Mutating a nanobody against a Lactococcus bacteriocin immunity protein

The target is a bacteriocin immunity protein from Lactococcus: MKNKIKQAEINVLNDLYNTILNNHINGYERDILLSAKNELEYEQNYTKTLMKLQTELNGFAINSKLSPEVSNFYKQLPEYLLRIAPTNFTGIYRPF

The starting binder is a nanobody, numbered sequentially along its chain: EVQLVESGGGLVQAGGSLRLSCVASGITSSYHNLAWYRQPPGNERDWVATIHSGIEFLADSVKGRFTVSRDNAKNTLYLQMNSLEPEDTATYYCWDHRNKIWGQGTLVTVSS

Here is the predicted structure of the unmutated complex.
Amino acid sequence: MKNKIKQAEINVLNDLYNTILNNHINGYERDILLSAKNELEYEQNYTKTLMKLQTELNGFAINSKLSPEVSNFYKQLPEYLLRIAPTNFTGIYRPF
Amino acid sequence: EVQLVESGGGLVQAGGSLRLSCVASGITSSYHNLAWYRQPPGNERDWVATIHSGIEFLADSVKGRFTVSRDNAKNTLYLQMNSLEPEDTATYYCWDHRNKIWGQGTLVTVSS
């Protein structure tokens, strides 16, 4: 159980960084993602930071302002949150 | 209590160079990413550059002409602007996304 949570944390951090390095994303998207990456690395509260990131990206998604690469990352966030957050934690979107 | 102060702007002829500085005060950690934006007269603010872990990210319009660097000991972000063009005329702003804070801006005017 702890190994699966830790693996999911590693996977989201890697996915986030690969998205940041993508040459086709917009500068404002890069700013948002870099801020989240730094927060994950320094504060290490993945549930809190990923929920904040989801909220911020949702504002851009509903206005069709996400690049395809960031949109792909955004669409994976609910699954990452489901695997990382404790099962009794409130305030997390649970698609099922 | 976080403040960003830009400096180094001025009037310069096309082909010239300027170096901008953004001094951040009230930041206790280097993990706050800082970025350069610019606002041409009558236009929206556009992202220009940032640096993270030694990796430069630059807008396509300035690649090859601008470089960005950061001195973490001084909490200062730099923008070295070379081969300036009239289209680079703008107020240049420093942005801290974590704190949602802009600096006051520094005006760069590039004359032909």

All structures and binding effects described here are computer predictions, not measurements.

The first variant mutates the binder's Tyr31 to His in CDR1 and Lys100 to His in CDR3. Tyr31 lies against target Asn38 and Tyr42, hydrogen bonding to Glu43 and, through its backbone, to Asn38; Lys100 only grazes target Glu56. Computed binding goes down sharply, and the starting design remains the template, the design on which further mutations are made. No reliable complex emerges to inspect. Histidine may be too short to replace the tyrosine, but either mutation could be responsible.

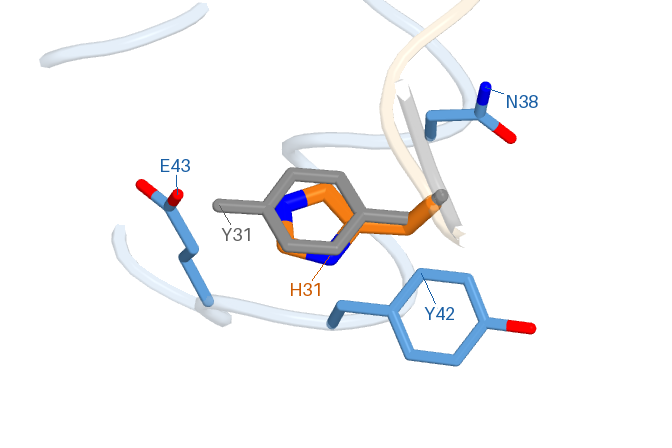
Tyr31 to His beside target Asn38, Tyr42 and Glu43, with the old side chain gray, the new one orange and target residues blue. Only one of the repeated predictions is pictured each time, with dashes for its possible hydrogen bonds; only those that persist from model to model count as bonds in the text.

In CDR2, His52 to Asp changes a residue that touches target Leu34 and hydrogen bonds to Lys37. This is predicted to strengthen binding, and the variant becomes the template. Asp52 keeps the Leu34 contact, forms a salt bridge with Lys37 and hydrogen bonds to Asn38. Nearby, binder Phe57 gains target Ile20 and Leu34 and binder Tyr31 gains Glu39, though CDR1 loses hydrogen bonds involving backbone atoms. A short carboxylate probably suits the lysine and amide here better than the imidazole does.

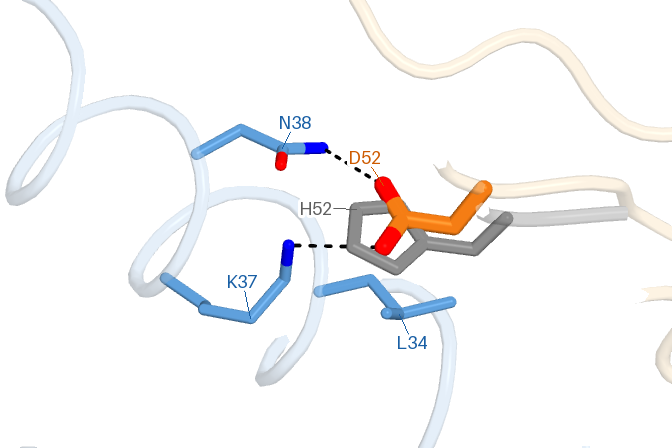
His52 to Asp, with target Leu34, Lys37 and Asn38.

Next come Asn33 to Val in CDR1 and Asp52 to Phe. Both old residues touch target Leu34 and hydrogen bond to Asn38, and Asp52 also pairs with Lys37. The variant ranks lower. Val33 sits against target Leu34 and Ser35, while Phe52 retains only Leu34. Leaving Asn38 without either polar partner, and Lys37 without its countercharge, is a plausible cost.

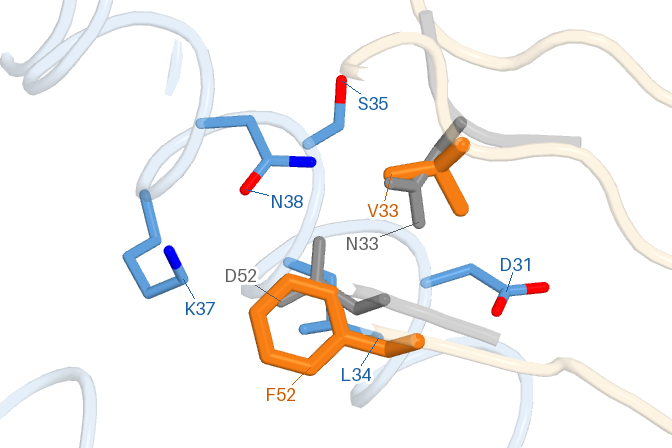
Asp52 to Phe and Asn33 to Val, with target Asp31, Leu34, Ser35, Lys37 and Asn38.

Tyr31 to Ile and Asn33 to Trp together replace the CDR1 residues that hydrogen bond to target Glu43 and Asn38, respectively. The pair is predicted to destabilize the complex. Ile31 touches target Tyr42 and Glu43 but loses Asn38 and Glu39. Trp33 finds a hydrogen bond to target Asp31, while binder Asp52 loses Asn38 and ends up near the like charge of Glu41. The altered bulk may be shifting the loops off Asn38.

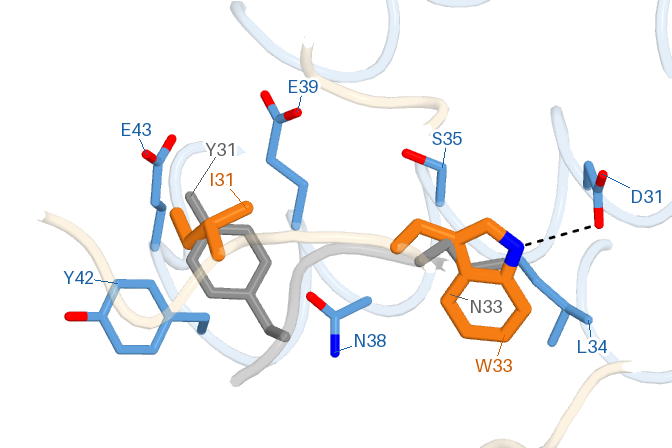
Asn33 to Trp and Tyr31 to Ile, with target Asp31, Leu34, Ser35, Asn38, Glu39, Tyr42 and Glu43.

Another variant combines Ser29 to Ile, Asn33 to Trp and Lys100 to Tyr. Ser29, in CDR1, has no lasting contact, Asn33 meets target Leu34 and Asn38, and Lys100 in this template forms a salt bridge with target Glu56. It ranks far lower, with no trustworthy binding geometry. Crowding at 33 and the missing charge at 100 are both reasonable suspects.

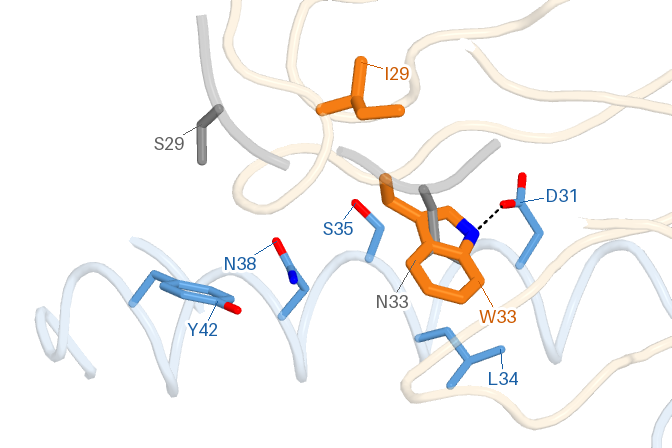
Asn33 to Trp and Ser29 to Ile, with target Asp31, Leu34, Ser35, Asn38 and Tyr42.

Ser29 to Asn, on its own, swaps one small polar side chain for another at a position that does not engage the target. Computed binding is essentially unchanged, and the template keeps its serine. The asparagine finds no steady partner either.

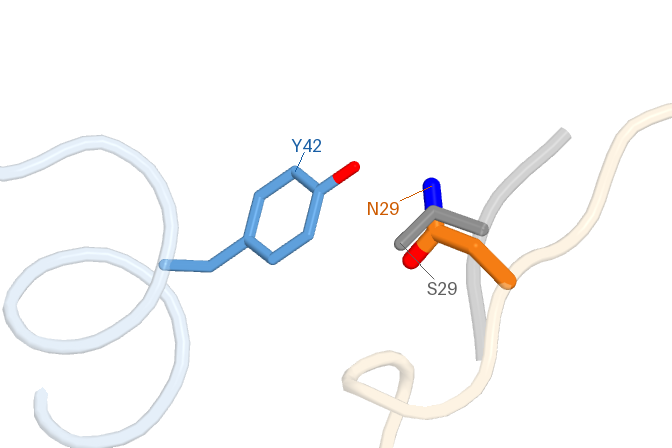
Ser29 to Asn, with target Tyr42.

Ser29 to Glu is then paired with Tyr31 to Phe, removing the hydroxyl from a ring that lies on target Asn38, Glu39 and Tyr42 and hydrogen bonds to Glu43. The variant ranks about level with the template and is not adopted. Glu29 makes no stable contact, and Phe31 preserves the packing without the hydrogen bond. This suggests that the six-membered ring matters more than its hydroxyl.

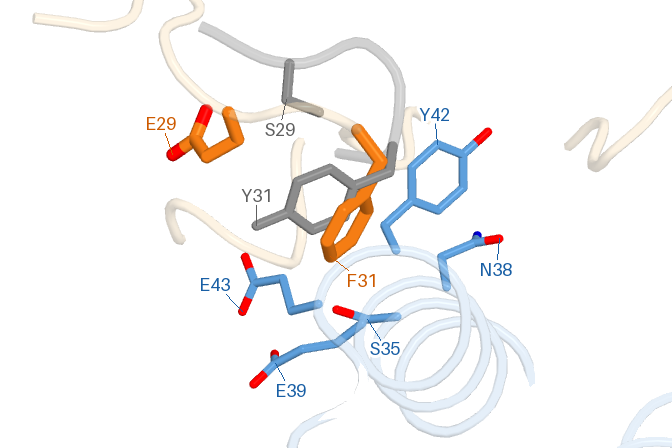
Tyr31 to Phe and Ser29 to Glu, with target Ser35, Asn38, Glu39, Tyr42 and Glu43.

The binder next takes Tyr31 to Lys, Ala35 to Ser and Asp52 to Arg. Tyr31 covers the patch around target Tyr42, Ala35 in CDR1 just brushes target Asp31, and Asp52 pairs with Lys37. These mutations are predicted to weaken binding greatly, and the model cannot place the nanobody with confidence. Arginine would bring positive charge toward Lys37 just as the ring at 31 disappears, and either could be damaging.

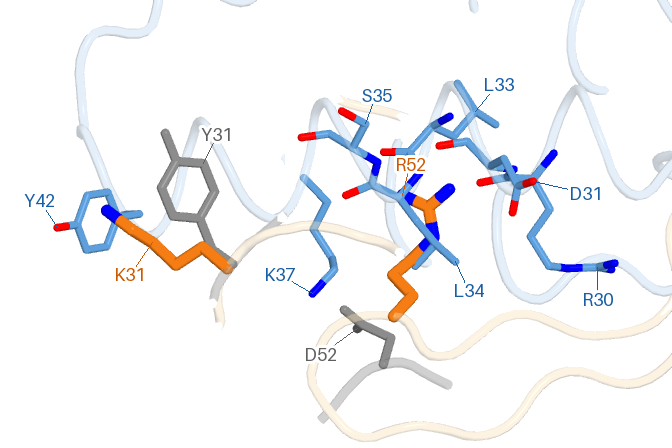
Asp52 to Arg and Tyr31 to Lys, laid onto the template's pose, with target Arg30, Asp31, Leu33, Leu34, Ser35, Lys37 and Tyr42.

Asp52 to Arg appears again, with Phe57 to Ser in CDR2 and Arg98 to His in CDR3. Besides the Asp52 link to target Lys37, this involves the Phe57 contacts with target Ile20, Leu21, Arg30 and Leu34, and the Arg98 salt bridge with Glu43. Computed binding falls steeply and the docking becomes uncertain. Giving up a hydrophobic anchor and both charge pairings at once is probably too much.

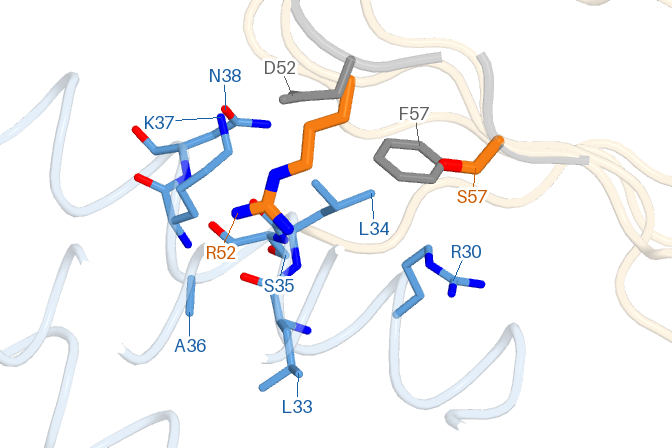
Phe57 to Ser and Asp52 to Arg, laid onto the template's pose, with target Arg30, Leu33, Leu34, Ser35, Ala36, Lys37 and Asn38.

Asp52 to Thr and Phe57 to Leu alter the CDR2 residues that share target Leu34, the first also reaching Lys37 and Asn38, the second Ile20, Leu21 and Arg30. The combination ranks much lower, without a dependable pose. Leucine may cover this surface less well than a flat ring, though its effect cannot be separated from that of threonine.

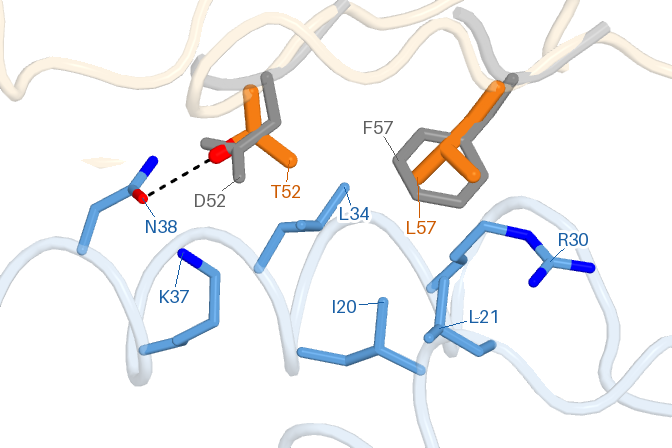
Phe57 to Leu and Asp52 to Thr, with target Ile20, Leu21, Arg30, Leu34, Lys37 and Asn38.

His32 to Asn in CDR1 comes with Ser53 to Asp in CDR2. His32 has no persistent contact, and Ser53 only skims target Lys37. Computed binding goes up, and both mutations enter the template. Neither new residue holds a steady contact, so the contacts do not explain the gain. Longer-range attraction to Lys37 or a change in loop conformation is conceivable.

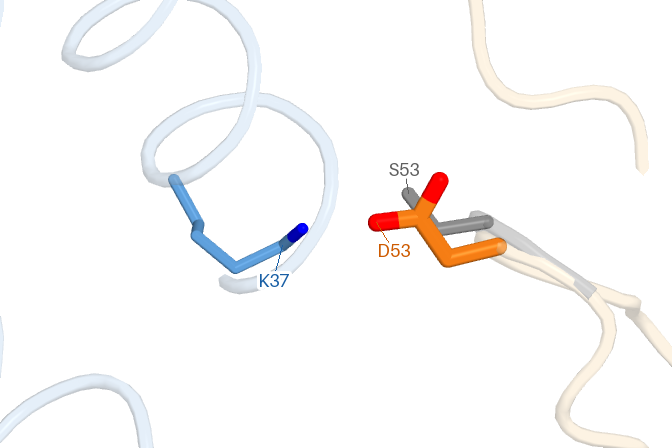
Ser53 to Asp, with target Lys37.

On this template, Tyr31 to His is combined with Lys100 to Val. Tyr31 spans target Asn38, Glu39, Tyr42 and Glu43, and Lys100 pairs with Glu56. The prediction is a less stable complex. His31 keeps Tyr42 and makes a backbone hydrogen bond to Asn38 but reaches neither glutamate, and Val100 has no steady partner. Both the smaller ring and the lost salt bridge may contribute.

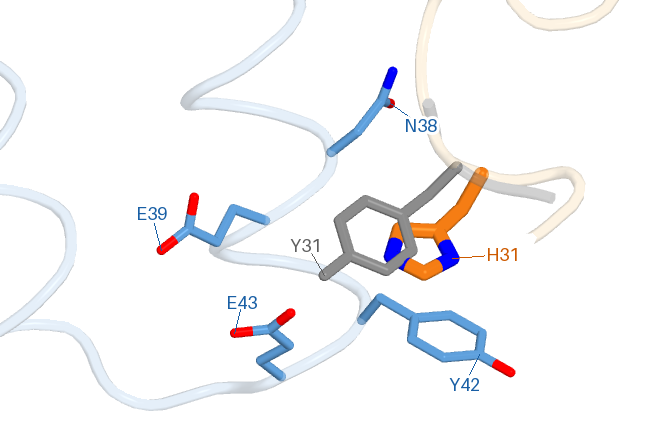
Tyr31 to His, with target Asn38, Glu39, Tyr42 and Glu43.

Asn33 to Tyr is a single mutation of the residue that touches target Leu34 and hydrogen bonds to Asn38. It is predicted to weaken binding. Tyr33 gives up Asn38, hydrogen bonds to target Asp31 and packs against Asp31, Leu34 and Ser35, and new contacts appear at binder Ser30, Tyr37 and Trp47. More contact is not necessarily a better fit: as with tryptophan, a large ring here probably forces the interface to readjust.

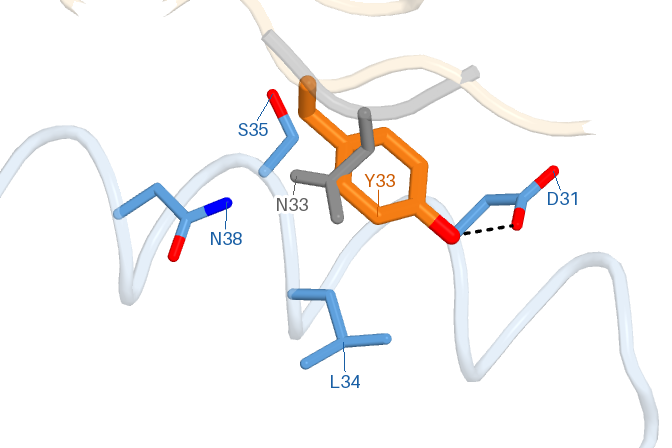
Asn33 to Tyr, with target Asp31, Leu34, Ser35 and Asn38.

Asn33 to Met and Lys100 to Gly replace partners of target Asn38 and Glu56, respectively. Computed binding goes down. Met33 lies on target Leu34 and Ser35, Gly100 makes no lasting contact, and binder Tyr31 regains its backbone hydrogen bond to Asn38. These gains apparently fail to offset the lost polar interactions, although glycine could also loosen CDR3.

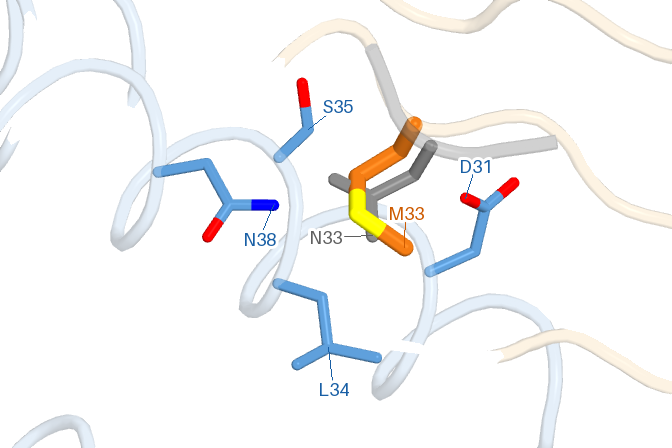
Asn33 to Met, with target Asp31, Leu34, Ser35 and Asn38.

The next variant carries Asn33 to Val, Asp52 to Thr and, in CDR3, His97 to Gln. Asn33 and Asp52 both meet target Leu34 and Asn38, Asp52 pairs with Lys37, and His97 touches Ile32 and Ser35 while hydrogen bonding to Glu56. The set is predicted to stabilize the complex and becomes the template. Val33, Gln97 and binder Thr50 all gain packing against target Asp31, with Gln97 keeping the histidine's contacts. Thr52 gives up the salt bridge but, unlike the earlier phenylalanine, holds the hydrogen bond to Asn38. Binder Tyr31 recovers its backbone bond to Asn38, while Phe57 leaves Ile20 and Leu21. Compact side chains may let the nanobody sit closer around target Asp31. Val33 and Thr52 each appeared in lower-ranking variants, so their company evidently matters.

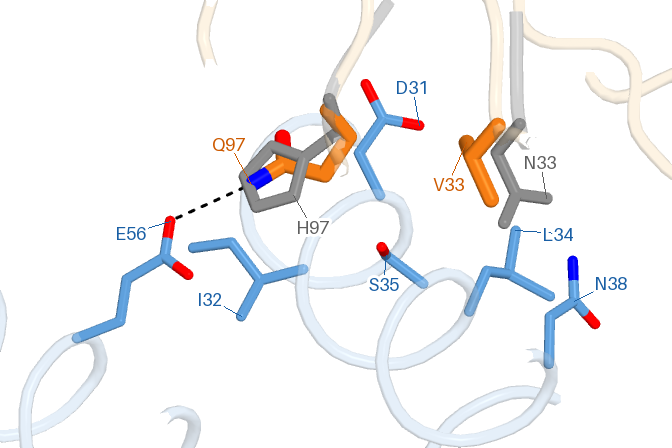
His97 to Gln and Asn33 to Val, with target Asp31, Ile32, Leu34, Ser35, Asn38 and Glu56.

Ser29 to Phe is now coupled with Thr52 to Asp. Ser29 still lacks a steady contact, while Thr52 touches target Leu34 and hydrogen bonds to Asn38. The variant ranks far below the template and yields no convincing pose. Aspartate was favorable earlier, so either it suits the new surroundings less well or a bulky hydrophobe at 29 disturbs CDR1, as isoleucine may have done.

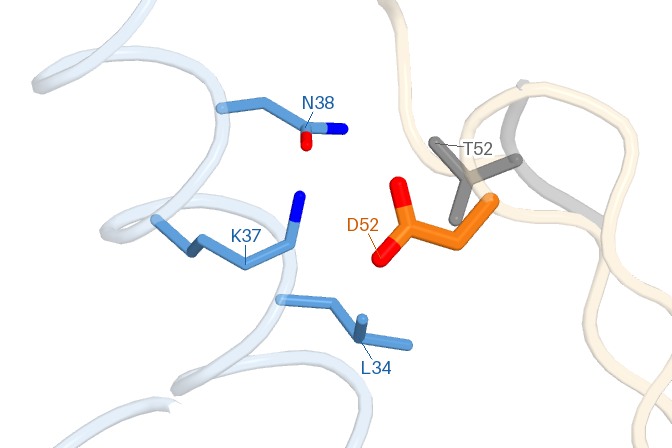
Thr52 to Asp, laid onto the template's pose, with target Leu34, Lys37 and Asn38.

Val33 to Pro, Thr50 to Phe and Phe57 to Trp come together. Val33 rests on target Asp31, Leu34 and Ser35, Thr50 in CDR2 hydrogen bonds to Asp31, and Phe57 contacts Arg30 and Leu34. A large drop in computed binding follows, and the complex is no longer well defined. Proline could distort the backbone, and the larger rings may overfill a close-fitting region.

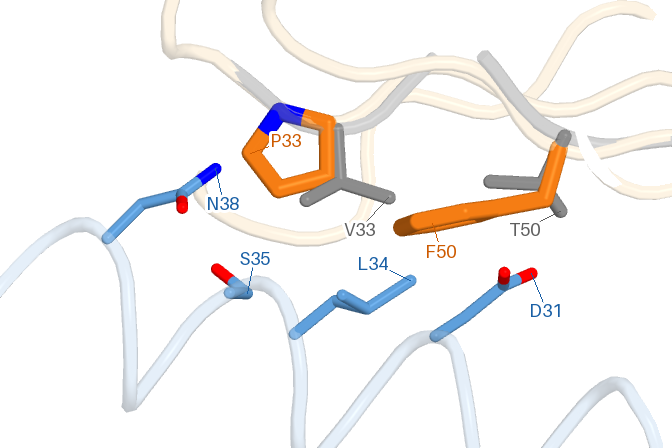
Val33 to Pro and Thr50 to Phe, laid onto the template's pose, with target Asp31, Leu34, Ser35 and Asn38.

Gln97 to His restores the original residue where glutamine touches target Asp31, Ile32 and Ser35 and hydrogen bonds to Glu56. The reversion ranks lower, showing that glutamine itself is favored in this template. Histidine makes the same contacts, so they do not account for the difference; the flexible amide may simply achieve better geometry.

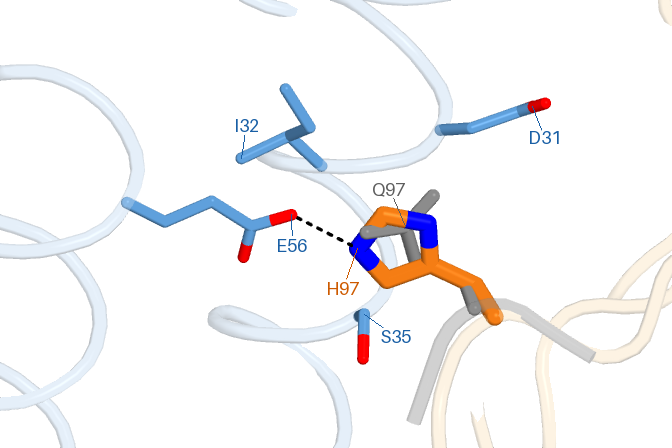
Gln97 to His, with target Asp31, Ile32, Ser35 and Glu56.

Ala35 to Tyr, Asp53 to Asn and Arg98 to Asn alter every CDR. Ala35 scarcely reaches target Asp31, Asp53 now lies near the like-charged Glu41, and Arg98 forms salt bridges with Glu39 and Glu43, though close to Lys48. The mutations are predicted to destabilize the complex severely, leaving no credible pose. Any relief near Glu41 is probably outweighed by losing the arginine or by crowding at 35.

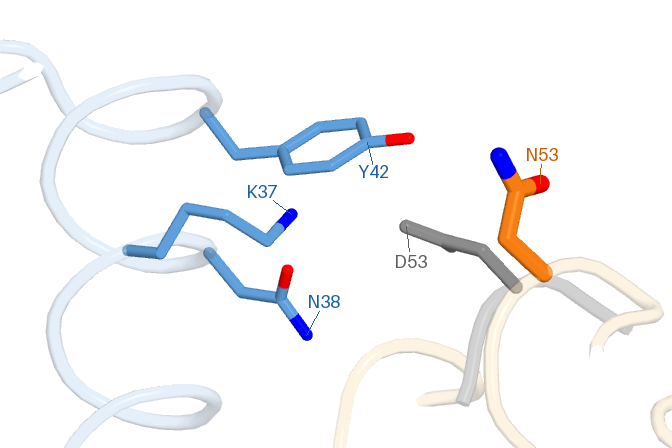
Asp53 to Asn, laid onto the template's pose, with target Lys37, Asn38 and Tyr42.

The best design overall carries His32 to Asn, Asn33 to Val, His52 to Thr, Ser53 to Asp and His97 to Gln. It ranks far above the start and has a confidently predicted interface. Its sequence is: EVQLVESGGGLVQAGGSLRLSCVASGITSSYNVLAWYRQPPGNERDWVATITDGIEFLADSVKGRFTVSRDNAKNTLYLQMNSLEPEDTATYYCWDQRNKIWGQGTLVTVSS

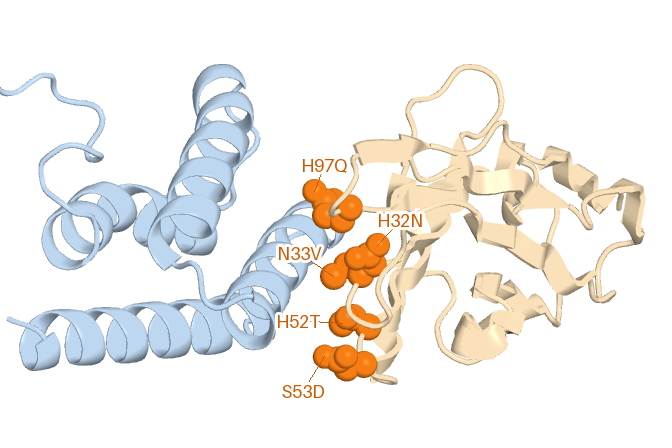
The final complex, with the target pale blue, the binder pale orange and side chains that differ from the start as orange spheres.

On this helical surface, the predictions favor compact side chains around target Asp31, Leu34, Ser35 and Asn38: Val33, Thr50 and Thr52, with Gln97 reaching Glu56. Position 52 seems to want a short residue that hydrogen bonds to Asn38, aspartate or threonine depending on its neighbors. Aromatic rings are favored on either side, with Tyr or Phe at binder 31 against target Tyr42, and Phe57 against target Arg30 and Leu34. The framework adds Tyr37, hydrogen bonded to target Asp31, and Trp47 against target Gly27.

The favored designs also keep Arg98 facing target Glu39 and Glu43 and Lys100 facing Glu56, although neither was mutated alone. Asn32 and Asp53 help as a pair, for reasons that remain unclear. The predictions argue most directly against a large ring at 33 and, in the final setting, histidine at 97. From combined mutations only, they also discourage arginine or phenylalanine at 52, bulky hydrophobes at 29, smaller or aliphatic replacements for the rings at 31 and 57, and removal of the positive charges in CDR3.